User: The target is a DUF2591 domain-containing protein from Burkholderiaceae.

Target sequence: MKVRELICDPLDVWVCRAELEEFNGRRMGHDVIASIKAKLGVDLPYWPSRDWAIGGRIIDRERIAVYWDVDEWVALWRAESSASGTLHARGPIMAGPTALIAAMRCYVASKFGDEVPA

Starting minibinder: VEEYFIRLRKALRSSPEAHNAFMDLRNVYYKARAPEDKALTFFTIKELEKAFNEGRVKEFLEKYGGIIERLVEKVLINN

The two are predicted to dock like this:
């Protein structure tokens, strides 16, 4: 399954799996762990790709840039300014119909690459 | 030109290095005032597209990296 096509619950599940990879060996809050476990059970109000309170923390932490490019949102993982004044990605570049979808696809790709198991 | 740049940008997303180079070149193209700078930049964009389609982006960056830097300095920094 291509990460660039992930949306809705499949996207949110893979974000949860990425978060577990990111915090391996780190203390995580009880409520965060409970939300991730509930989401992996597919009955969860944890929607990083639809809830700015959740997805926004990931965008901030991972330094994901999002911007509107003509007809879609584009996300650049670990974006940095170049000498030309443009933004360069230090990893995956993804698009989406919303900024959160583009950013969460970008985050998933940063952990698992362009494709994930169905 | 705009439609071409939109199409190319979308195609280049699978190669962050090619996409980064394109973003620099597109900015140079729109800001260049001298016709020769605009023409050289557009030629370089076409060479990037060719290299991407042929799977030779690394070779493109080795060959054109210096040219891209000089165009950026001339047009975006010193303009």
């Amino acid at each position: 399954m291509k990460v660039r096509e992930l949306i809705c619950d499949p996207l949110d599940v893979w974000v949860c799996r990425a978060e577990l990879e990111e915090f391996n060996g780190r203390r995580m809050g009880h409520d965060v762990i409970a939300s991730i476990k509930a989401k992996l059970g597919v009955d969860l109000p944890y929607w990083p790709s639809r809830d700015w309170a959740i997805g926004g923390r990931i965008i901030d932490r991972e330094r994901i840039a999002v911007y509107w490019d003509v007809d879609e949102w584009v996300a650049l993982w670990r974006a940095e300014s170049s000498a030309s004044g443009t933004l360069h990605a230090r990893g995956p570049i993804m698009a989406g119909p919303t900024a959160l979808i583009a950013a969460m696809r970008c985050y998933v790709a940063s952990k698992f690459g362009d494709e994930v198991p169905a | 030109v705009e439609e071409y740049f939109i199409r190319l940008r979308k195609a280049l997303r699978s190669s962050p290095e090619a996409h980064n180079a394109f973003m620099d070149l597109r900015n140079v193209y729109y800001k260049a005032r001298a016709p020769e700078d605009k023409a050289l930049t557009f030629f370089t964009i076409k060479e990037l597209e060719k290299a991407f389609n042929e799977g030779r982006v690394k070779e493109f960056l080795e060959k054109y990296g210096g040219i891209i830097e000089r165009l950026v300095e001339k047009v975006l920094i010193n303009n």

Reply: All structures and binding effects discussed here are computed predictions, not experimental findings.

User: Would the binder substitutions Met23→Gln and Ile77→Gln hurt its grip on the target?

Reply: No, predicted binding holds about steady. Gln23 rests against target Thr86 as methionine does, and Gln77 turns a glancing contact with target Ala83 into a hydrogen bond to its backbone. Binder Arg9 loses its packing against target Asp69. The starting design remains the running best.

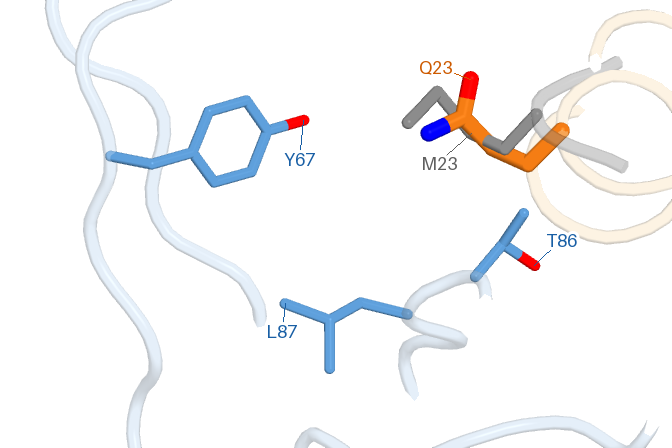
Met23→Gln near target Tyr67, Thr86 and Leu87, with the old side chain gray, the new one orange and target residues blue. Throughout, dashed lines are the polar contacts of just the one model drawn; the description keeps to bonds found in a majority of the models.

User: How does binding shift, if at all, with Ser14→Trp and Val72→Gln?

Reply: The prediction shifts downward. Originally, Ser14 grazes target Arg4 and Val72 leans on target Ser84. The variant cannot be placed reliably, so its contacts offer no explanation.

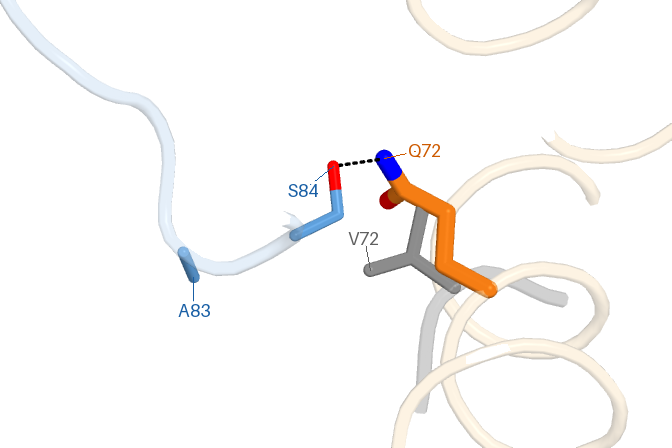
Val72→Gln near target Ala83 and Ser84.

User: Relative to the running best, would Arg13→Pro, Asp24→Gln, Asn27→Gly and Leu76→Lys raise or lower binding?

Reply: Lower it sharply, by prediction, leaving no dependable pose. Arg13's salt bridge to target Glu72 is at stake, as are the contacts of binder Asp24, Asn27 and Leu76 around target Ser84. Proline and glycine may also destabilize the binder's helices.

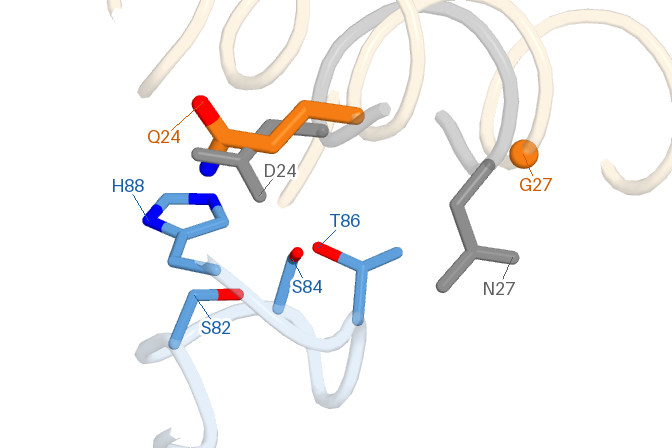
Asp24→Gln and Asn27→Gly near target Ser82, Ser84, Thr86 and His88.

User: How do Pro16→Phe, His19→Tyr, Asn20→Leu and Asp24→Leu look for binding?

Reply: Very poor; modelled binding deteriorates greatly. In the running best, Asn20 hydrogen-bonds to the backbone of target Ala89, and Asp24 to target Ser82, Ser84, Thr86 and His88. Leucine side chains cannot make those bonds, which may be why no convincing complex emerges.

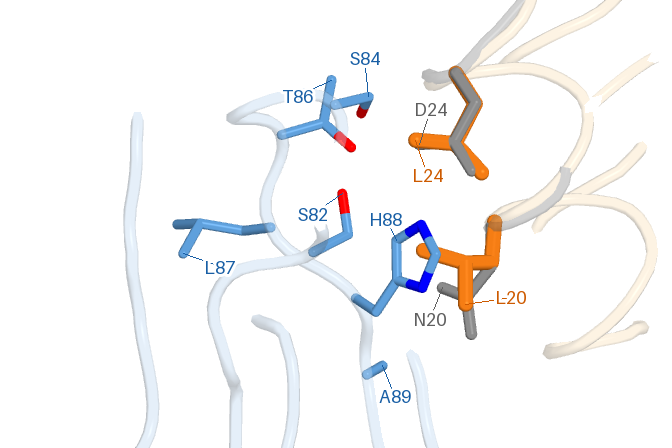
Asp24→Leu and Asn20→Leu, overlaid on the earlier pose, near target Ser84, His88 and Ala89.

User: Would Asn20→Arg, Asp24→Ser, Val72→Leu and Leu76→Ser hurt the binder's grip?

Reply: Yes, they are predicted to weaken it severely. They alter both the second helix's hydrogen bonds around target His88 and the fourth helix's contacts with target Ser84. The new arrangement is uncertain, and no single substitution can be blamed.

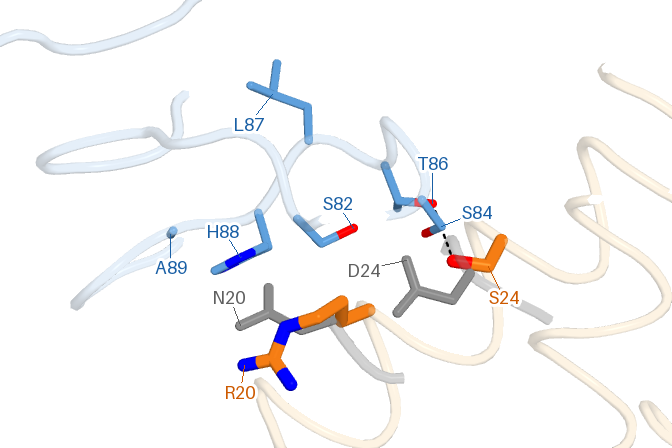
Asp24→Ser and Asn20→Arg near target Ser84, Thr86, His88 and Ala89.

User: Which way, if any, does binding move with Pro16→Thr, Met23→Gly, Asp24→Phe and Val72→Leu?

Reply: Far downward in the prediction, with no trustworthy pose. Phenylalanine cannot reproduce Asp24's hydrogen bonds, and glycine removes the side chain lying against target Thr86. Either could contribute.

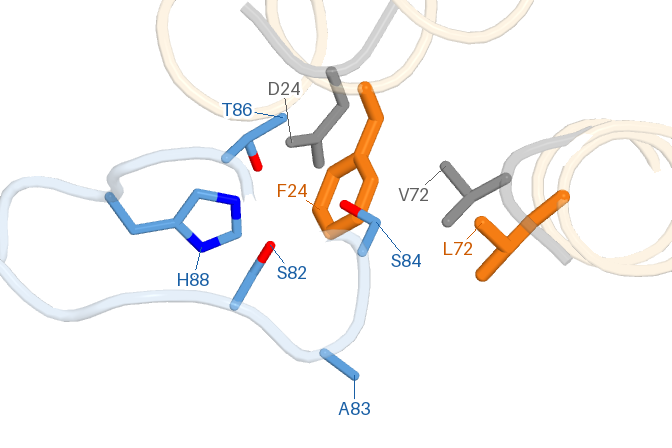
Asp24→Phe and Val72→Leu near target Ala83, Ser84, Thr86 and His88.

User: Would Arg9→Met and Leu76→Lys be expected to raise or lower binding?

Reply: Neither; expected binding is about the same. Met9 gives up the salt bridge to target Asp69, while binder Lys76 trades packing against target Ser84 for a hydrogen bond to the backbone of target Ala83. The bridge may be dispensable, or the changes may offset each other. Neither is kept.

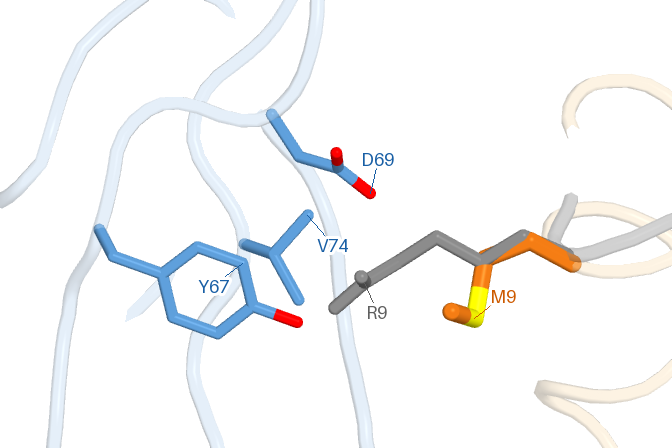
Arg9→Met near target Tyr67, Asp69 and Val74.

User: How does a round of Arg9→Met, Lys10→Asn, Asn20→Phe and Asp24→Ser look?

Reply: Very poor, with much weaker predicted binding. The charges that pair with target Asp69 and Asp71 go, and the hydrogen-bonding side chains near target His88 change. Disturbing both regions may be too much, though the variant's placement is unresolved.

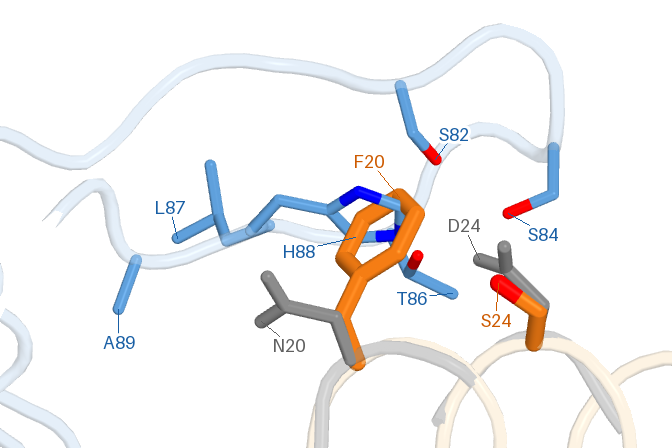
Asp24→Ser and Asn20→Phe, overlaid on the earlier pose, near target Ser84, His88 and Ala89.

User: Would Asp24→Glu hurt the binder's grip?

Reply: No, it improves predicted binding and becomes the running best. Glu24 keeps the hydrogen bonds to target Ser82, Ser84, Thr86 and His88, while its packing moves from Ser84 to Thr86. Binder Asn27 switches its hydrogen bond to target Thr86, and binder Ile77 settles against target Ala83 and Ser84 as binder Val72 loses contact. The longer side chain may let the helices sit more comfortably.

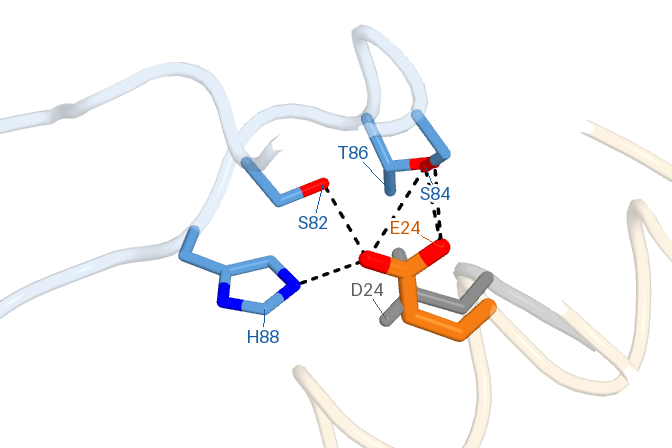
Asp24→Glu near target Ser82, Ser84, Thr86 and His88.

User: Can you tell me how binding shifts, if at all, with Lys10→Leu?

Reply: It shifts downward in the model. Lys10 forms a salt bridge with target Asp71, whereas leucine only brushes target Glu72. This acidic patch appears to favor a positive partner.

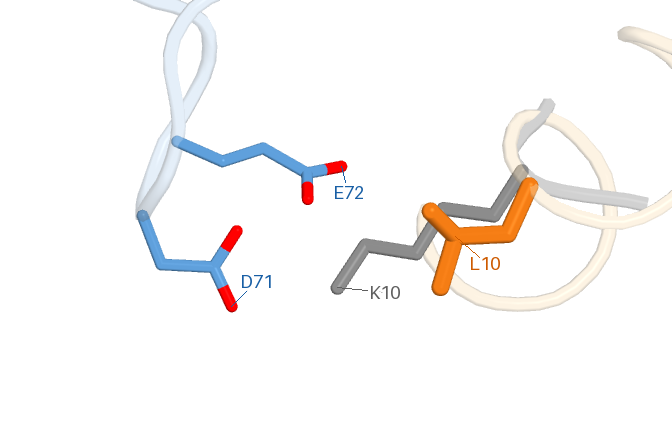
Lys10→Leu near target Asp71 and Glu72.

User: Relative to the running best, would Glu24→Ser raise or lower binding?

Reply: Lower it, the prediction says. Serine still hydrogen-bonds to target Ser84 and His88 but loses Ser82 and Thr86, and binder Ile77 loses its packing. A short hydroxyl apparently cannot span the site as the carboxylate does.

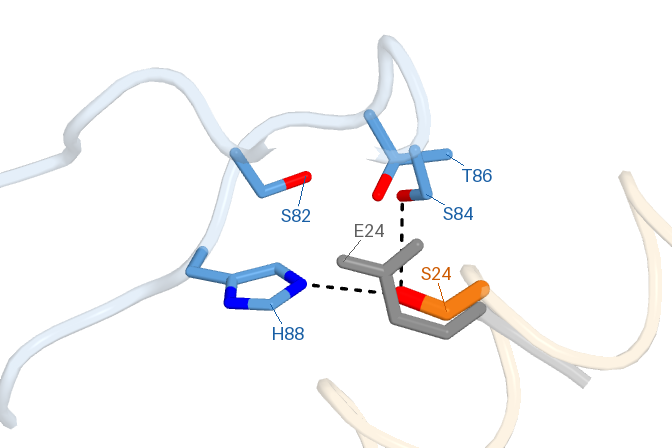
Glu24→Ser near target Ser82, Ser84, Thr86 and His88.

User: How do Glu24→Gln and Leu76→Met look for binding?

Reply: Very poor; computed binding falls steeply, and no clear pose remains. Glutamine is about glutamate's size but is neutral and swaps an acceptor oxygen for a donor group, which may suit the target's clustered hydroxyls badly. Replacing binder Leu76, beside target Ser84, could also matter.

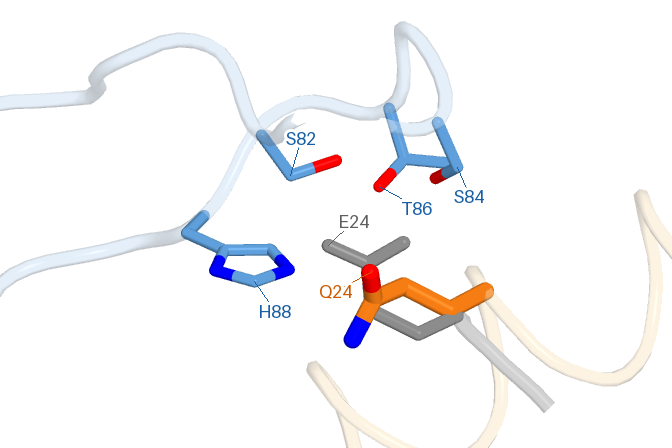
Glu24→Gln near target Ser82, Ser84, Thr86 and His88.

User: Would Arg13→His and Leu76→Thr loosen the binder's hold?

Reply: Yes, predicted binding weakens. His13 stays against target Ile93 but loses the salt bridge to target Glu72, and the smaller Thr76 hardly reaches target Ser84. Binder Asn27 also loses its bond to target Thr86. Any of these might contribute.

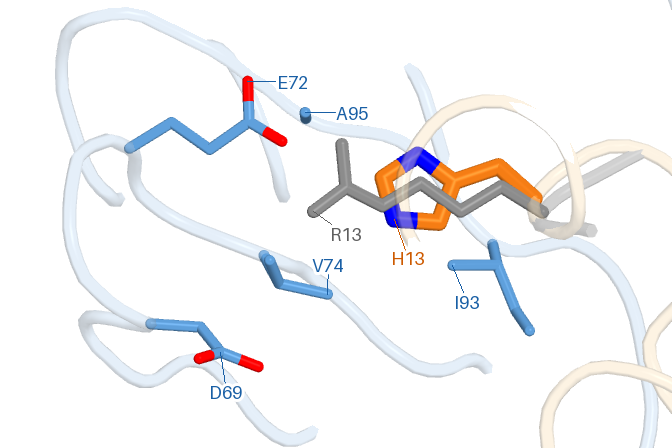
Arg13→His near target Asp69, Glu72 and Ile93.

User: How does binding respond to Arg13→Leu, His19→Trp, Asn20→Arg and Glu24→Ser?

Reply: It drops greatly in the prediction. Ser24 is already unfavorable alone, and Leu13 cannot form a salt bridge with target Glu72. Without a reliable pose, the effects of the bulkier Trp19 and Arg20 are unclear.

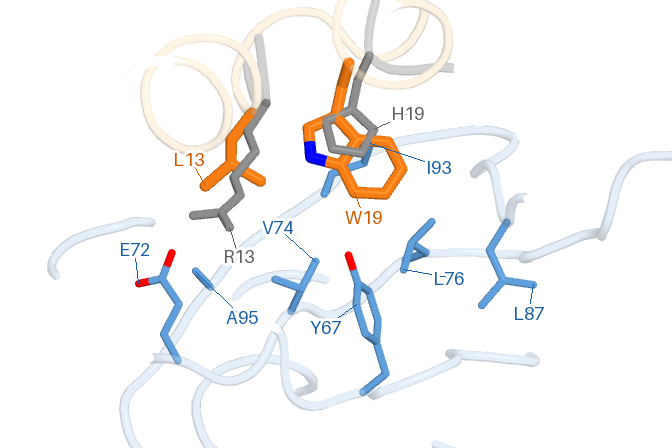
Arg13→Leu and His19→Trp near target Tyr67, Glu72, Leu76 and Ile93.

User: Would His19→Phe and Ile67→Leu be expected to raise or lower binding?

Reply: Raise it greatly, according to the model, and both enter the running best. His19 contacts target Ile93, while Phe19 also reaches the target's Leu76. A nonpolar ring plausibly suits this hydrophobic patch better than polar histidine. Binder position 67 has no lasting target contact before or after, so Phe19 is the likelier cause, but the round does not separate them.

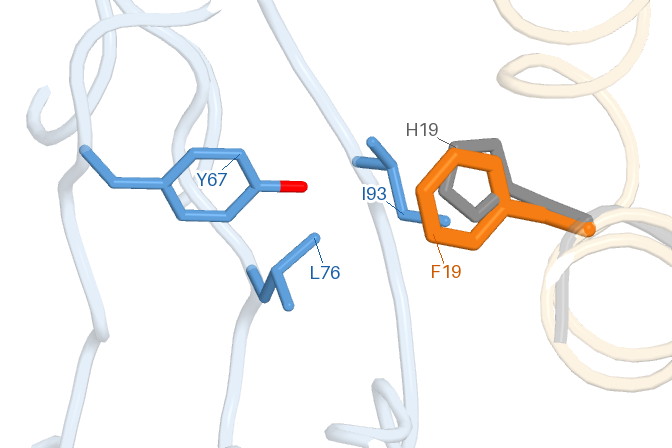
His19→Phe near target Tyr67, Leu76 and Ile93.

User: How do Val1→Asp, Ile6→Thr, Arg26→Glu and Arg56→Lys look?

Reply: Promising: predicted binding improves, making this the running best. Thr6 has less contact with target Val70 than isoleucine does, and the other substituted positions make no steady contact. Binder Lys10 adds a salt bridge to target Glu72, and binder Arg9 regains packing against target Asp69. The benefit may be indirect, and the contacts do not identify the substitution responsible.

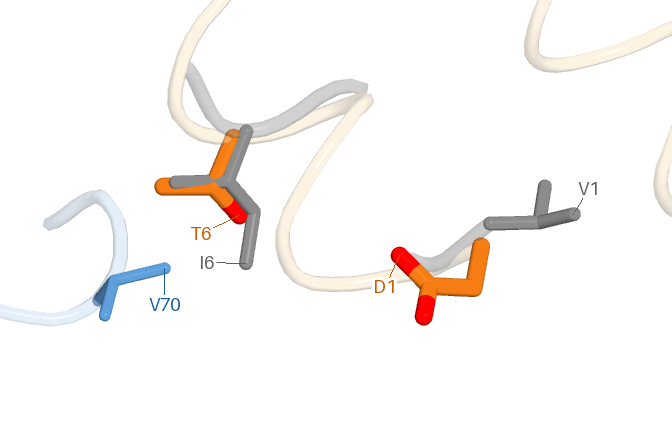
Ile6→Thr and Val1→Asp, shown with target Val70.

User: Would Pro16→Thr, Phe19→Tyr, Glu24→Gln and Asn27→Ser hurt the binder's grip?

Reply: Yes, modelled binding weakens greatly. Gln24 touches target Thr86 but makes none of glutamate's hydrogen bonds, and Ser27 loses the bond to that threonine. Tyr19 bonds to target Tyr67 but leaves target Leu76, while Thr16 bonds to the backbone of target Gly91. The new bonds apparently cannot cover the losses.

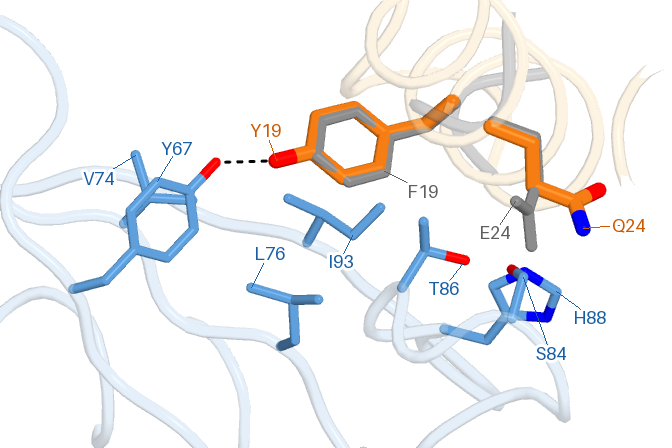
Glu24→Gln and Phe19→Tyr near target Tyr67, Leu76, Thr86 and Ile93.

User: How does binding shift, if at all, with Asp1→Val, Phe19→His, Glu24→Asp and Lys46→Gln?

Reply: The prediction shifts far downward. His19 loses target Leu76. Asp24 retains the hydrogen bonds, but binder Asn27 no longer bonds to target Thr86, and binder Ile77 leaves target Ser84. Binder positions 1 and 46 lack stable target contacts, so the reversions at 19 and 24 probably matter most.

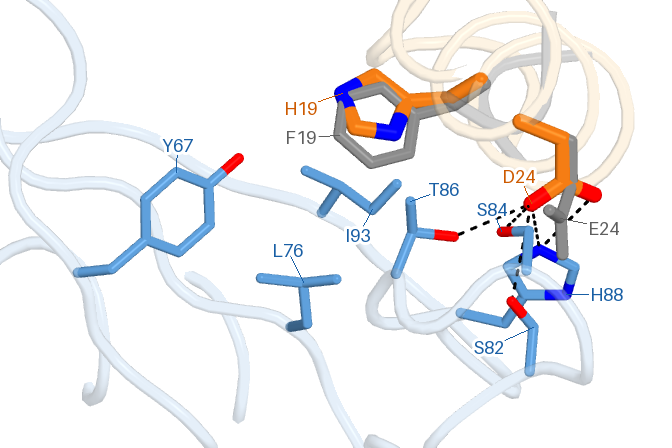
Glu24→Asp and Phe19→His near target Leu76, Ser84, Thr86 and Ile93.

User: Would Lys10→Leu, Ser14→Gln, Met23→Leu and Glu24→Phe raise or lower binding?

Reply: Lower it steeply, by prediction, with no credible pose. Losing Lys10's salt bridges to target Asp71 and Glu72 together with Glu24's hydrogen bonds is a plausible cause.

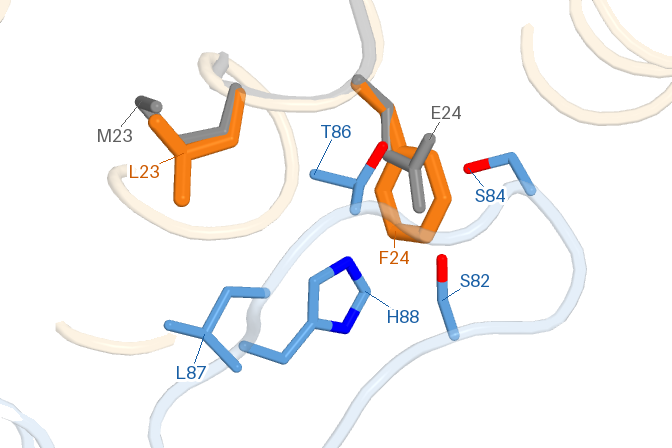
Glu24→Phe and Met23→Leu, overlaid on the earlier pose, near target Ser84, Thr86 and His88.

User: Which design is best overall?

Reply: The one carrying Val1→Asp, Ile6→Thr, His19→Phe, Asp24→Glu, Arg26→Glu, Arg56→Lys and Ile67→Leu. It is predicted to bind far better than the start, with a confidently modelled interface.

Final sequence: DEEYFTRLRKALRSSPEAFNAFMELENVYYKARAPEDKALTFFTIKELEKAFNEGKVKEFLEKYGGLIERLVEKVLINN

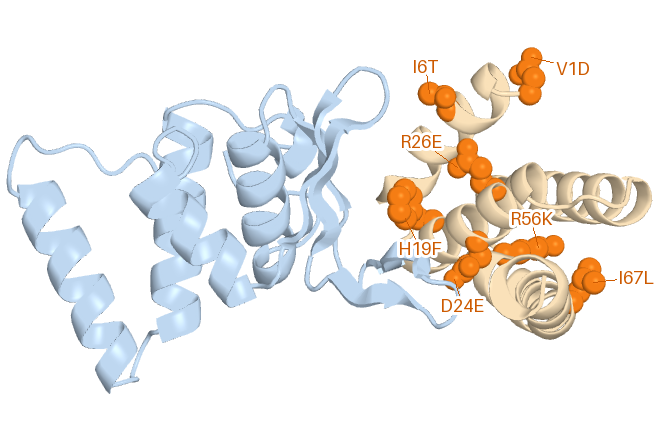
The final complex, with the target pale blue, the binder pale orange and side chains that differ from the start as orange spheres.

User: What does this target want from a binder?

Reply: The predictions favor a carboxylate at binder position 24, with glutamate preferred over aspartate, to hydrogen-bond with target Ser82, Ser84, Thr86 and His88. Binder Asn20 and Asn27 add flanking hydrogen bonds. They also favor a nonpolar ring at position 19 against target Leu76 and Ile93, although Phe19 is never tested alone.

Positive side chains on the first helix complement target Asp69, Asp71 and Glu72. The evidence is clearest for binder Lys10, suggestive for Arg13 and weakest for Arg9. Nonpolar contacts complete the modelled interface, with binder Pro16 against target Gly91 and Ile93, and binder Leu76 and Ile77 around target Ser84.

The predictions argue against uncharged residues at position 24, removing the charge at 10 and, less directly, putting proline or glycine within the contacting helices.